Designing a nanobody against an acidic loop surface of an Ilumatobacter barrel protein

This site offered a binder many carboxylates and exposed backbone groups but little hydrophobic surface. Such polar groups are comfortable in water, so a binder that covers them has to replace the hydrogen bonds it displaces. The target was a stress-response A/B barrel domain-containing protein from Ilumatobacter, and the sequence used may be one domain of it. No affinity was measured for any design, and all structures and outcomes described here are predictions.

Target sequence: MFRHVVMFKWNDDVDQAHIDEFSETLTAVAASVPEVGDFRHGPDLQISDGNYDYVIVGEYASVDDYAVYRDHPDHKALIEKYLAGSISARAAVQYDAG

Starting nanobody (VHH): EVQLVESGGGLVQAGGFLRLSCELRGSTKRLRAMAWFRQAPGKEREFVAGMAYLTVYAEFVKGRFTISRDNAKSTVYLQMSSLKPEDTAIYFCARGRSLLSVGRVEGMDYWGRGTQVTVSS

Folding the sequences together gives this model.
């Protein structure tokens, strides 16, 4: 099980409508790609200080399946529309979840 | 460049109600962790209510006040009911870093100028 965890911080000028549209579109894109397994994402709840603003957790049967999603035209369009120029920090980990 | 603008204060008789509003203006468009504080003459600024994912209330106002928000309008509200003369104060809107820090003045990054609430007996 290949697991990809990514998180980011939004730029200050990003509004809630942008975040909501990103979230809805991300859900739809992930659901449309058969190679994507369990896929969860959402905004930080702002309970504690120092957190990032948004997290995505994707599971894939293999690195190859992850690469199909990564290179999918709908995923690339989503990134270009909602994330390019809109985030100030990004961190990611990819690990074997068993 | 972040500005918090309170409105809705005024004079009201004991037992009455008011709705305070706080609009976020400026370079940021997201509310994040928001709080209301109040300060009576000669007293320190004290926490009233806070909101992020969850809401938190000071014990003295629990059940009488409700914090809410409208993200589309970048506005947070404080609905105040069963008002008492002890509630007389300047009410301040503030934006903080997290829900766990909104209960403290030091946890706030931005403050409004405040709106006066006066409750007559």
């Amino acid at each position: 099980m290949f697991r990809h965890v990514v998180m980011f911080k939004w730029n200050d000028d990003v509004d809630q409508a942008h975040i909501d549209e990103f979230s809805e579109t991300l859900t739809a894109v992930a659901a449309s790609v058969p190679e994507v397994g369990d896929f969860r994402h959402g905004p930080d709840l702002q309970i504690s200080d120092g957190n990032y603003d948004y997290v995505i957790v994707g599971e894939y049967a293999s690195v190859d399946d992850y690469a199909v999603y990564r290179d999918h035209p709908d995923h690339k369009a989503l990134i270009e529309k909602y994330l390019a120029g809109s985030i100030s920090a990004r961190a990611a980990v990819q690990y074997d979840a068993g | 460049e972040v500005q918090l603008v309170e409105s809705g204060g005024g004079l009201v008789q004991a037992g009455g109600f008011l709705r305070l509003s706080c609009e976020l203006r400026g370079s940021t468009k997201r509310l994040r962790a928001m709080a209301w504080f109040r300060q009576a003459p000669g007293k320190e600024r004290e926490f009233v209510a806070g909101m992020a994912y969850l809401t938190v209330y000071a014990e003295f106002v629990k059940g009488r006040f409700t914090i809410s928000r409208d993200n589309a309008k970048s506005t947070v509200y404080l609905q105040m009911s069963s008002l008492k003369p002890e509630d007389t104060a300047i009410y301040f809107c503030a934006r903080g870093r997290s829900l766990l820090s909104v209960g403290r003045v030091e946890g706030m990054d931005y403050w409004g100028r405040g709106t006066q609430v006066t409750v007559s007996s």

Residues are numbered sequentially along each chain, not by an antibody scheme. In the starting model, the binder's CDR1 lay along the target loop from Asn11 to Asp15 and also reached Gln46 and Asp53. CDR2 touched target Leu45, and CDR3 followed the loop from Gln46 to Asp49. Every mutation was in the binder, and each variant was built from and compared with the current lead, initially this starting design.

The first variant combined arginine 32 to glutamine, tyrosine 53 to tryptophan, arginine 97 to lysine and leucine 99 to glutamine. It was predicted to be severely damaging and gave no reliable bound structure. In the lead, Arg32 and Arg97 formed salt bridges with target Asp53 and Asp49, while Tyr53 and Leu99 rested against target Leu45 and Ile47. Losing a charge and a hydrophobic side chain could each have mattered, but the four effects could not be separated.

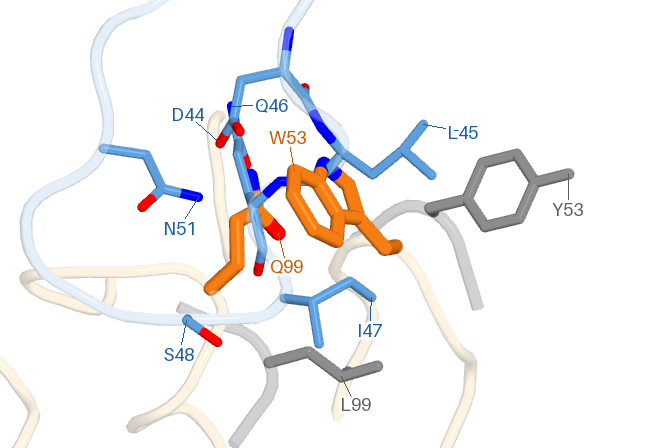
Tyrosine 53 to tryptophan and leucine 99 to glutamine, overlaid on the lead's pose near target Leu45, Gln46 and Ile47, with old side chains gray, new ones orange and target residues blue. Here and below, any dashes link polar atoms that lie close in one sampled model; the text follows the consensus of the predictions, so the two can differ.

Serine 27 to glutamate, lysine 29 to tyrosine, leucine 100 to glycine and serine 101 to tyrosine were together predicted to be very damaging. The two serines had only grazed the target, whereas Lys29 had contacted target Asp15, and Leu100 had lain against Ile47 with a hydrogen bond between their backbones. No dependable complex emerged. Added negative charge near the aspartates and a more flexible CDR3 were both plausible causes.

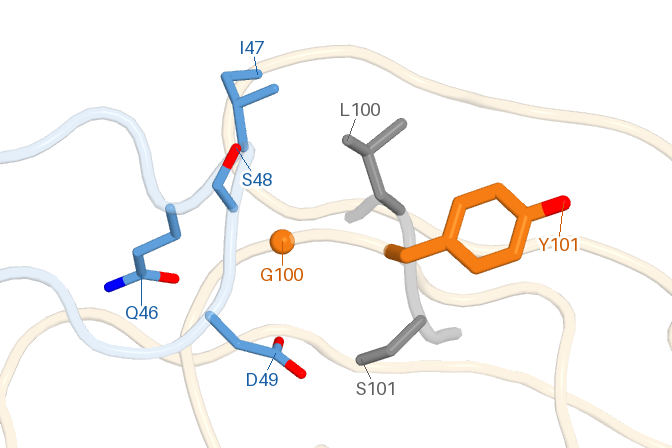
Serine 101 to tyrosine and leucine 100 to glycine, overlaid on the lead's pose beside target Gln46 to Asp49.

Serine 98 to lysine, alone in CDR3, was predicted to be strongly damaging. Ser98 had nestled against target Ser48 and Asp49, hydrogen bonding to Asp49 and to the backbone of Ile47. A positive charge might seem suited to that neighborhood, but the variant could not be placed with confidence, suggesting too little room for a long side chain.

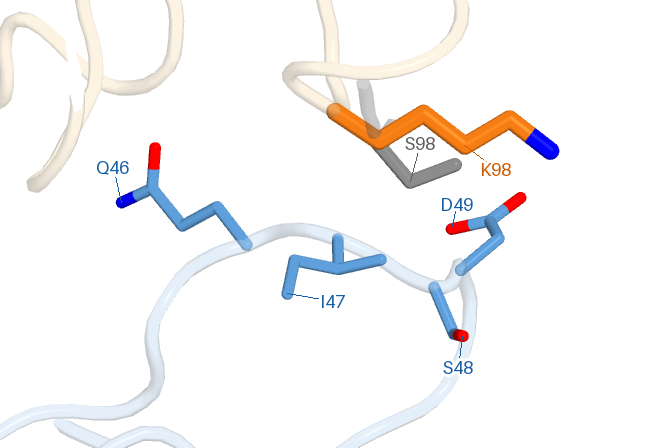
Serine 98 to lysine beside target Ile47, Ser48 and Asp49.

The next variant carried threonine 28 to asparagine, arginine 32 to histidine, serine 98 to histidine and leucine 100 to aspartate, and the predicted effect was severely damaging. These positions had contacted target Asp12, Asp53, Asp49 and Ile47, respectively. Histidine is mostly uncharged at neutral pH and would replace Arg32's salt bridge poorly, while Asp100 brought an acid toward an acidic surface. With no trustworthy complex, neither explanation could be checked.

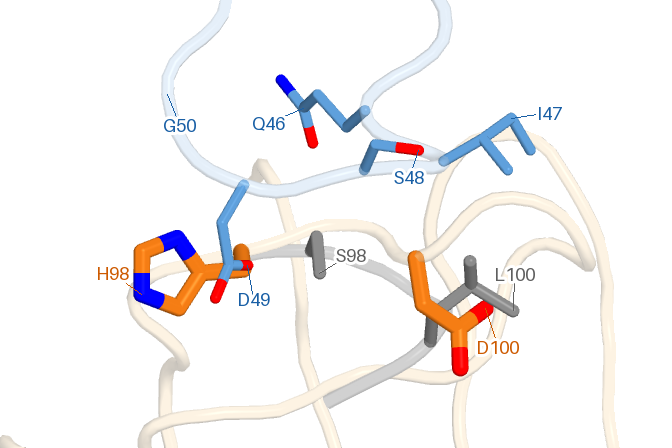
Serine 98 to histidine and leucine 100 to aspartate, overlaid on the lead's pose along target Gln46 to Gly50.

In CDR2, tyrosine 53 to methionine was predicted to be damaging. Tyr53 had covered target Leu45, and the variant's binding position was uncertain. Because methionine is also hydrophobic, the result suggested that the shape or rigidity of the ring mattered too.

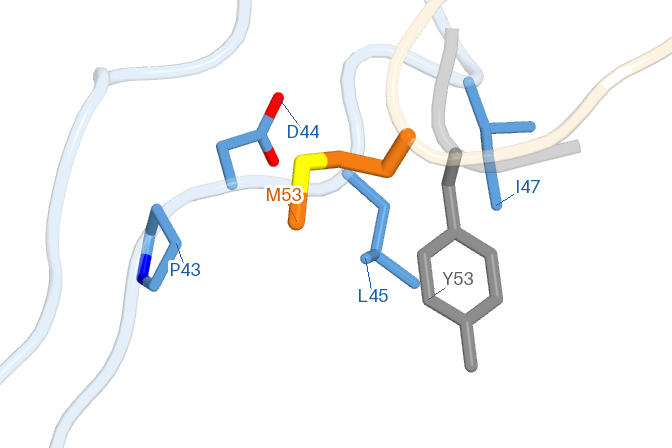
Tyrosine 53 to methionine near target Pro43, Leu45 and Ile47.

Arginine 30 to asparagine, in CDR1, was predicted to be highly damaging. Arg30 had hydrogen bonded to the backbone of target Asn11 and Val14 while lying against Asp15. Asparagine can donate hydrogen bonds, but it is short and neutral and probably could not span the same loop. No convincing complex was obtained.

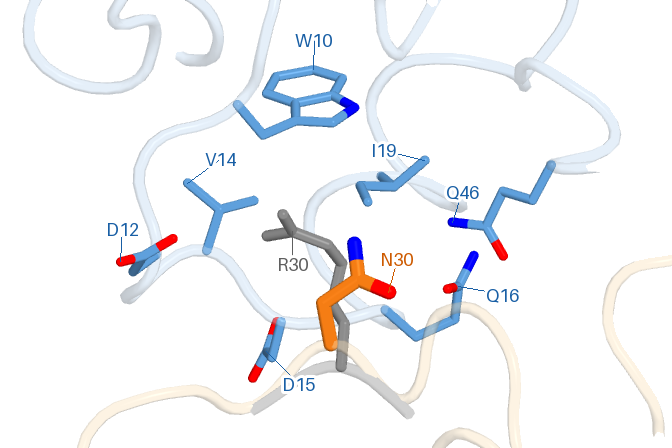
Arginine 30 to asparagine among target Trp10, Asp12, Val14 and Asp15.

For leucine 100 to valine, the prediction was a damaging effect. Leu100 had met target Ile47 through both close contact and a backbone hydrogen bond, and the valine variant had no well-defined placement. Valine is shorter and branches next to the backbone, which may have reduced its reach or disturbed that pairing.

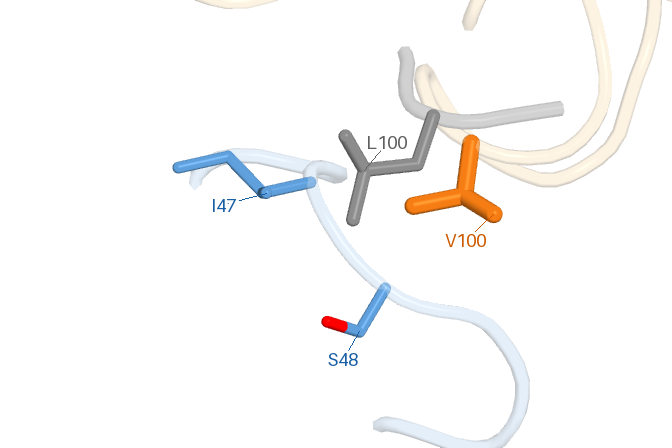
Leucine 100 to valine beside target Ile47 and Ser48.

Serine 98 to asparagine was predicted to be severely damaging, again without a credible bound structure. The amide could in principle have replaced the serine's hydrogen bonds to target Ile47 and Asp49. Together with the lysine result, this pointed to a limit on size that polarity did not overcome.

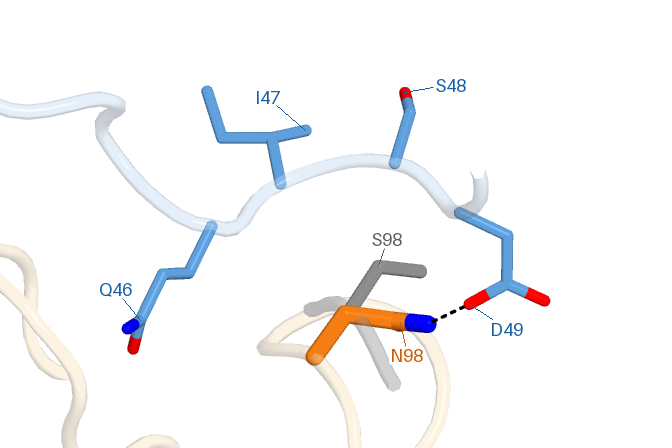
Serine 98 to asparagine against target Gln46 to Asp49.

Threonine 28 to isoleucine, in CDR1, was predicted to be advantageous and became the current lead. Thr28 had touched target Asp12 and hydrogen bonded to its backbone. Isoleucine kept the contact and gave up the bond, but neighboring Lys29 gained a backbone hydrogen bond with Asp12 and a contact with Asp13. The loop seemed to have settled differently, so the benefit may have come partly through the neighbor.

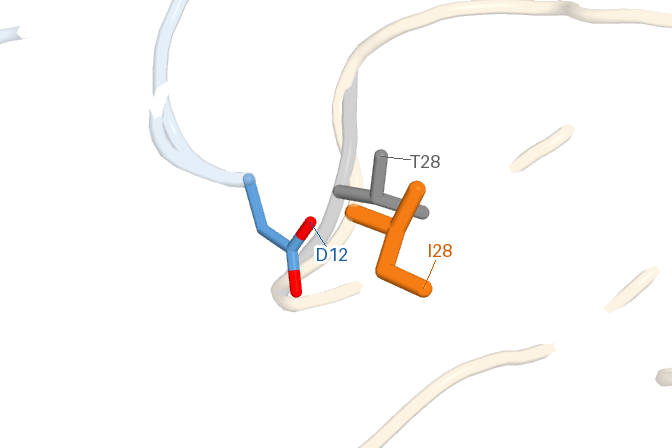
Threonine 28 to isoleucine beside target Asp12.

Isoleucine 28 to threonine, arginine 30 to phenylalanine, arginine 32 to tryptophan and serine 98 to glycine made a variant predicted to be very damaging. Arg30 now touched target Trp10 and Val14 as well as Asp15, but phenylalanine could not supply its side-chain hydrogen bonds, nor tryptophan the salt bridge from Arg32 to target Asp53. The set also undid Ile28 and removed the hydroxyl near Asp49. No reliable complex remained to show which loss dominated.

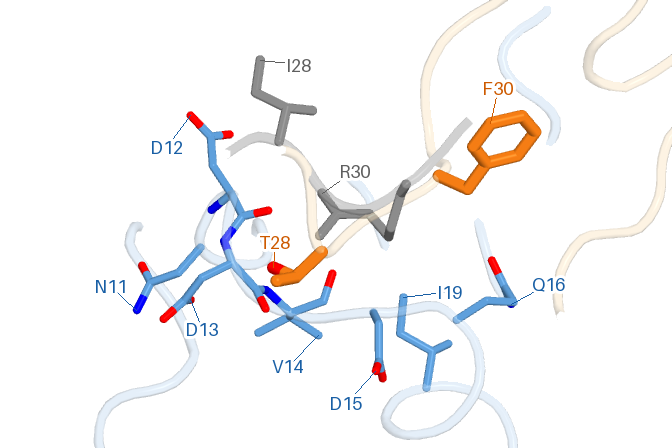
Arginine 30 to phenylalanine and isoleucine 28 to threonine, overlaid on the lead's pose along target Asn11 to Gln16.

Alanine 33 to valine, also in CDR1, was predicted to be advantageous and joined Ile28 in the current lead. The backbone of Ala33 had hydrogen bonded to target Gln46, whereas Val33 sat against that residue without the bond. Its two extra carbons probably improved the fit against the glutamine, whose side chain is partly nonpolar.

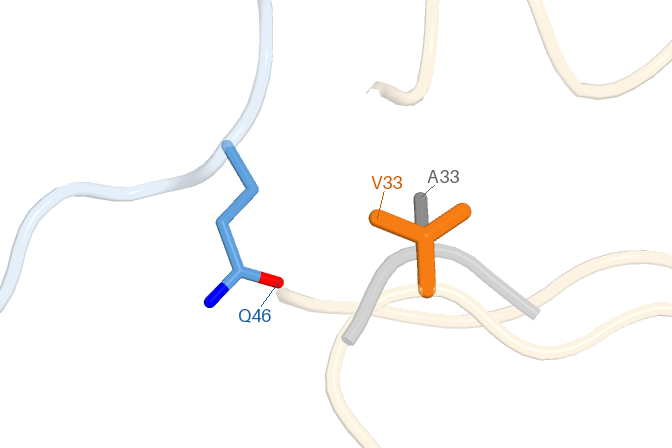
Alanine 33 to valine beside target Gln46.

A variant with tyrosine 53 to serine, arginine 97 to glutamine, leucine 100 to valine and serine 101 to proline was predicted to be strongly damaging, and its placement was unresolved. It removed the ring on target Leu45 and the charge paired with Asp49, repeated the valine beside Ile47, and constrained the CDR3 backbone with proline. Any of these could have contributed.

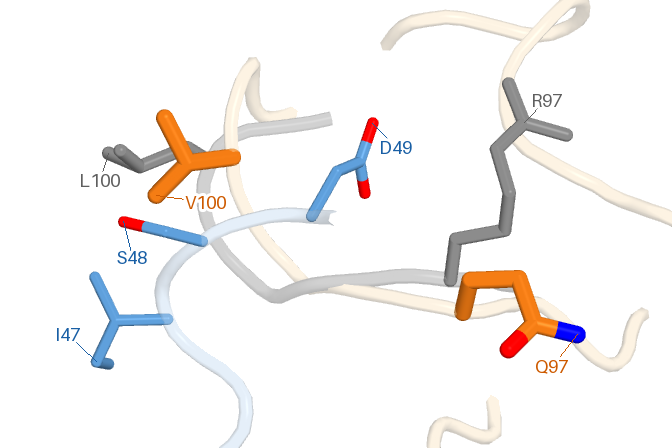
Leucine 100 to valine and arginine 97 to glutamine near target Ile47, Ser48 and Asp49.

In CDR2, alanine 52 to phenylalanine was predicted to be damaging. Ala52 had only brushed target Leu45 and Gln46. Phenylalanine made firm contact with both, and binder Tyr53 additionally reached target Pro43. These added contacts did not explain the result, although strain from accommodating the ring was one possibility.

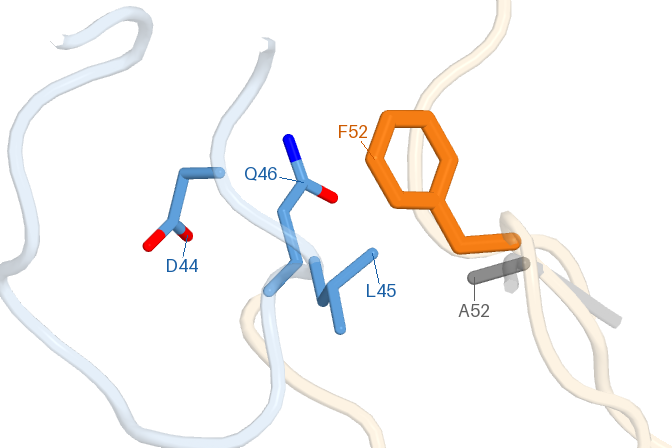
Alanine 52 to phenylalanine beside target Asp44, Leu45 and Gln46.

Serine 27 to glycine, arginine 32 to isoleucine, arginine 97 to serine and serine 101 to threonine were jointly predicted to be damaging. The modelled complex persisted but lacked both salt bridges: Ile32 scarcely reached target Gln46, and Ser97 offered Asp49 a hydrogen bond instead. Positions 27 and 101 lost their faint contacts, and Arg30 lost contact with target Val14, although Tyr53 gained one with Pro43. The missing charge pairs were the likeliest cause, but neither was tested alone.

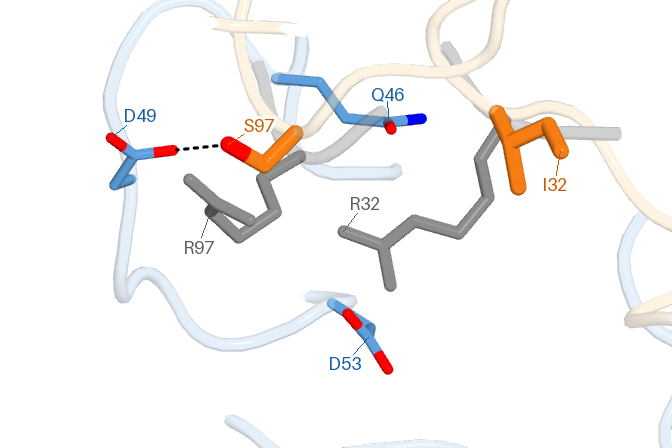
Arginine 32 to isoleucine and arginine 97 to serine with target Gln46, Asp49 and Asp53.

Leucine 54 to isoleucine, serine 98 to alanine, leucine 100 to arginine and glycine 103 to aspartate were together predicted to be advantageous, and all four entered the current lead. Ala98 still fitted against target Ser48 and Asp49 without the hydrogen bond to Asp49, consistent with small size mattering more than the hydroxyl. Arg100 preserved the backbone bond and contact with target Ile47. Its long stem may have stood in for leucine and its charge may have suited the acidic surface, though no new salt bridge appeared. Positions 54 and 103 made no consistent target contact before or after, and no single mutation could be credited.

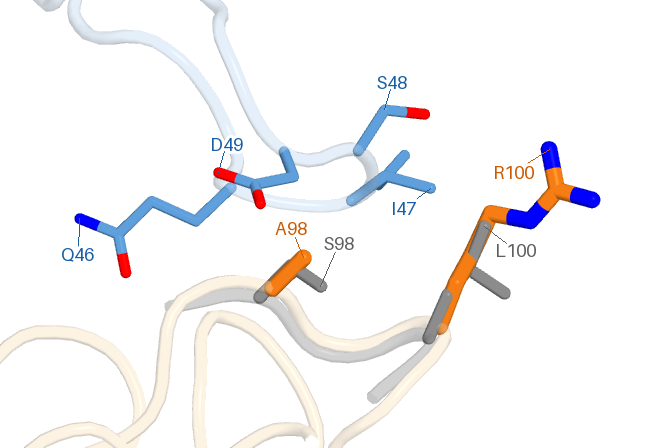
Serine 98 to alanine and leucine 100 to arginine along target Gln46 to Asp49.

Combining isoleucine 28 to threonine, lysine 29 to phenylalanine, arginine 30 to lysine and alanine 98 to glycine was predicted to be severely damaging. The three CDR1 residues had engaged target Asn11 to Asp15, and Ala98 had contacted Ser48 and Asp49. Lysine retained Arg30's charge but not its broad hydrogen-bonding group, while Phe29 removed a charge near two aspartates. The variant gave no dependable structure, and the individual effects stayed unknown.

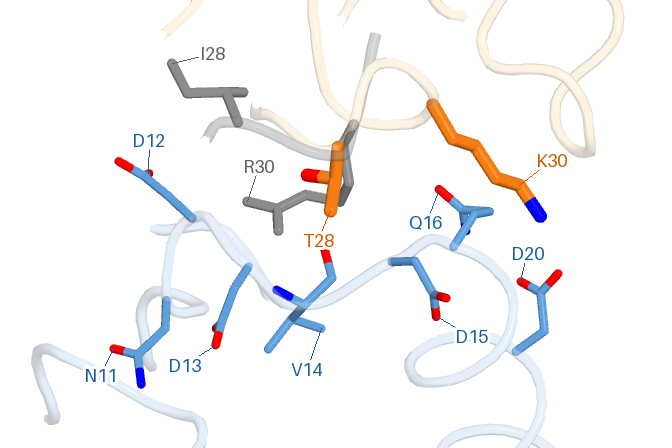
Arginine 30 to lysine and isoleucine 28 to threonine, overlaid on the lead's pose near target Asn11 to Gln16.

The best design overall carried Ile28, Val33, Ile54, Ala98, Arg100 and Asp103. It was predicted to be a large improvement on the start, although its modelled interface was only moderately certain.

Final nanobody: EVQLVESGGGLVQAGGFLRLSCELRGSIKRLRVMAWFRQAPGKEREFVAGMAYITVYAEFVKGRFTISRDNAKSTVYLQMSSLKPEDTAIYFCARGRALRSVDRVEGMDYWGRGTQVTVSS

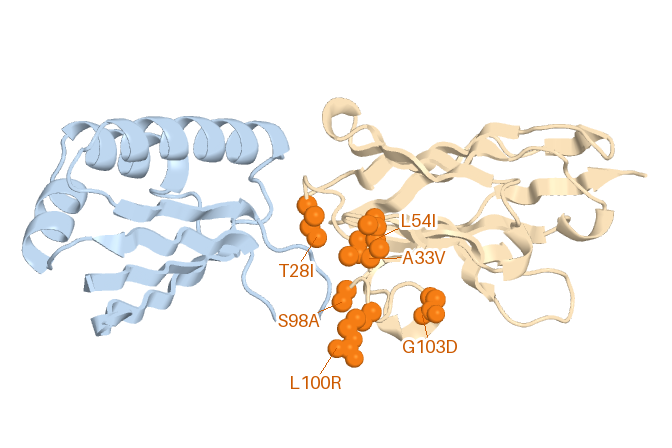
The whole final complex, with the target pale blue, the binder pale orange and side chains that differ from the start shown as orange spheres.

The predictions favored a binder that engaged the backbone of both target loops and met their acids with positive charge. In CDR1, that meant Arg30 bonding to target Asn11 and Val14, the Lys29 backbone pairing with Asp12, and modest branched hydrophobes at 28 and 33 against Asp12 and Gln46. Arg32 and Arg97 appeared worth keeping for their salt bridges to target Asp53 and Asp49, though that evidence came only from combined mutations. CDR2 did best with tyrosine at 53, over target Leu45 and Ile47, and alanine at 52. In CDR3, the models favored alanine or serine at 98, with Leu99 and an arginine or leucine at 100 lying against target Ile47 and pairing with that loop's backbone. The clearest things to avoid were larger residues at 98, a short amide at 30, valine at 100, methionine at 53 and a bulky ring at 52.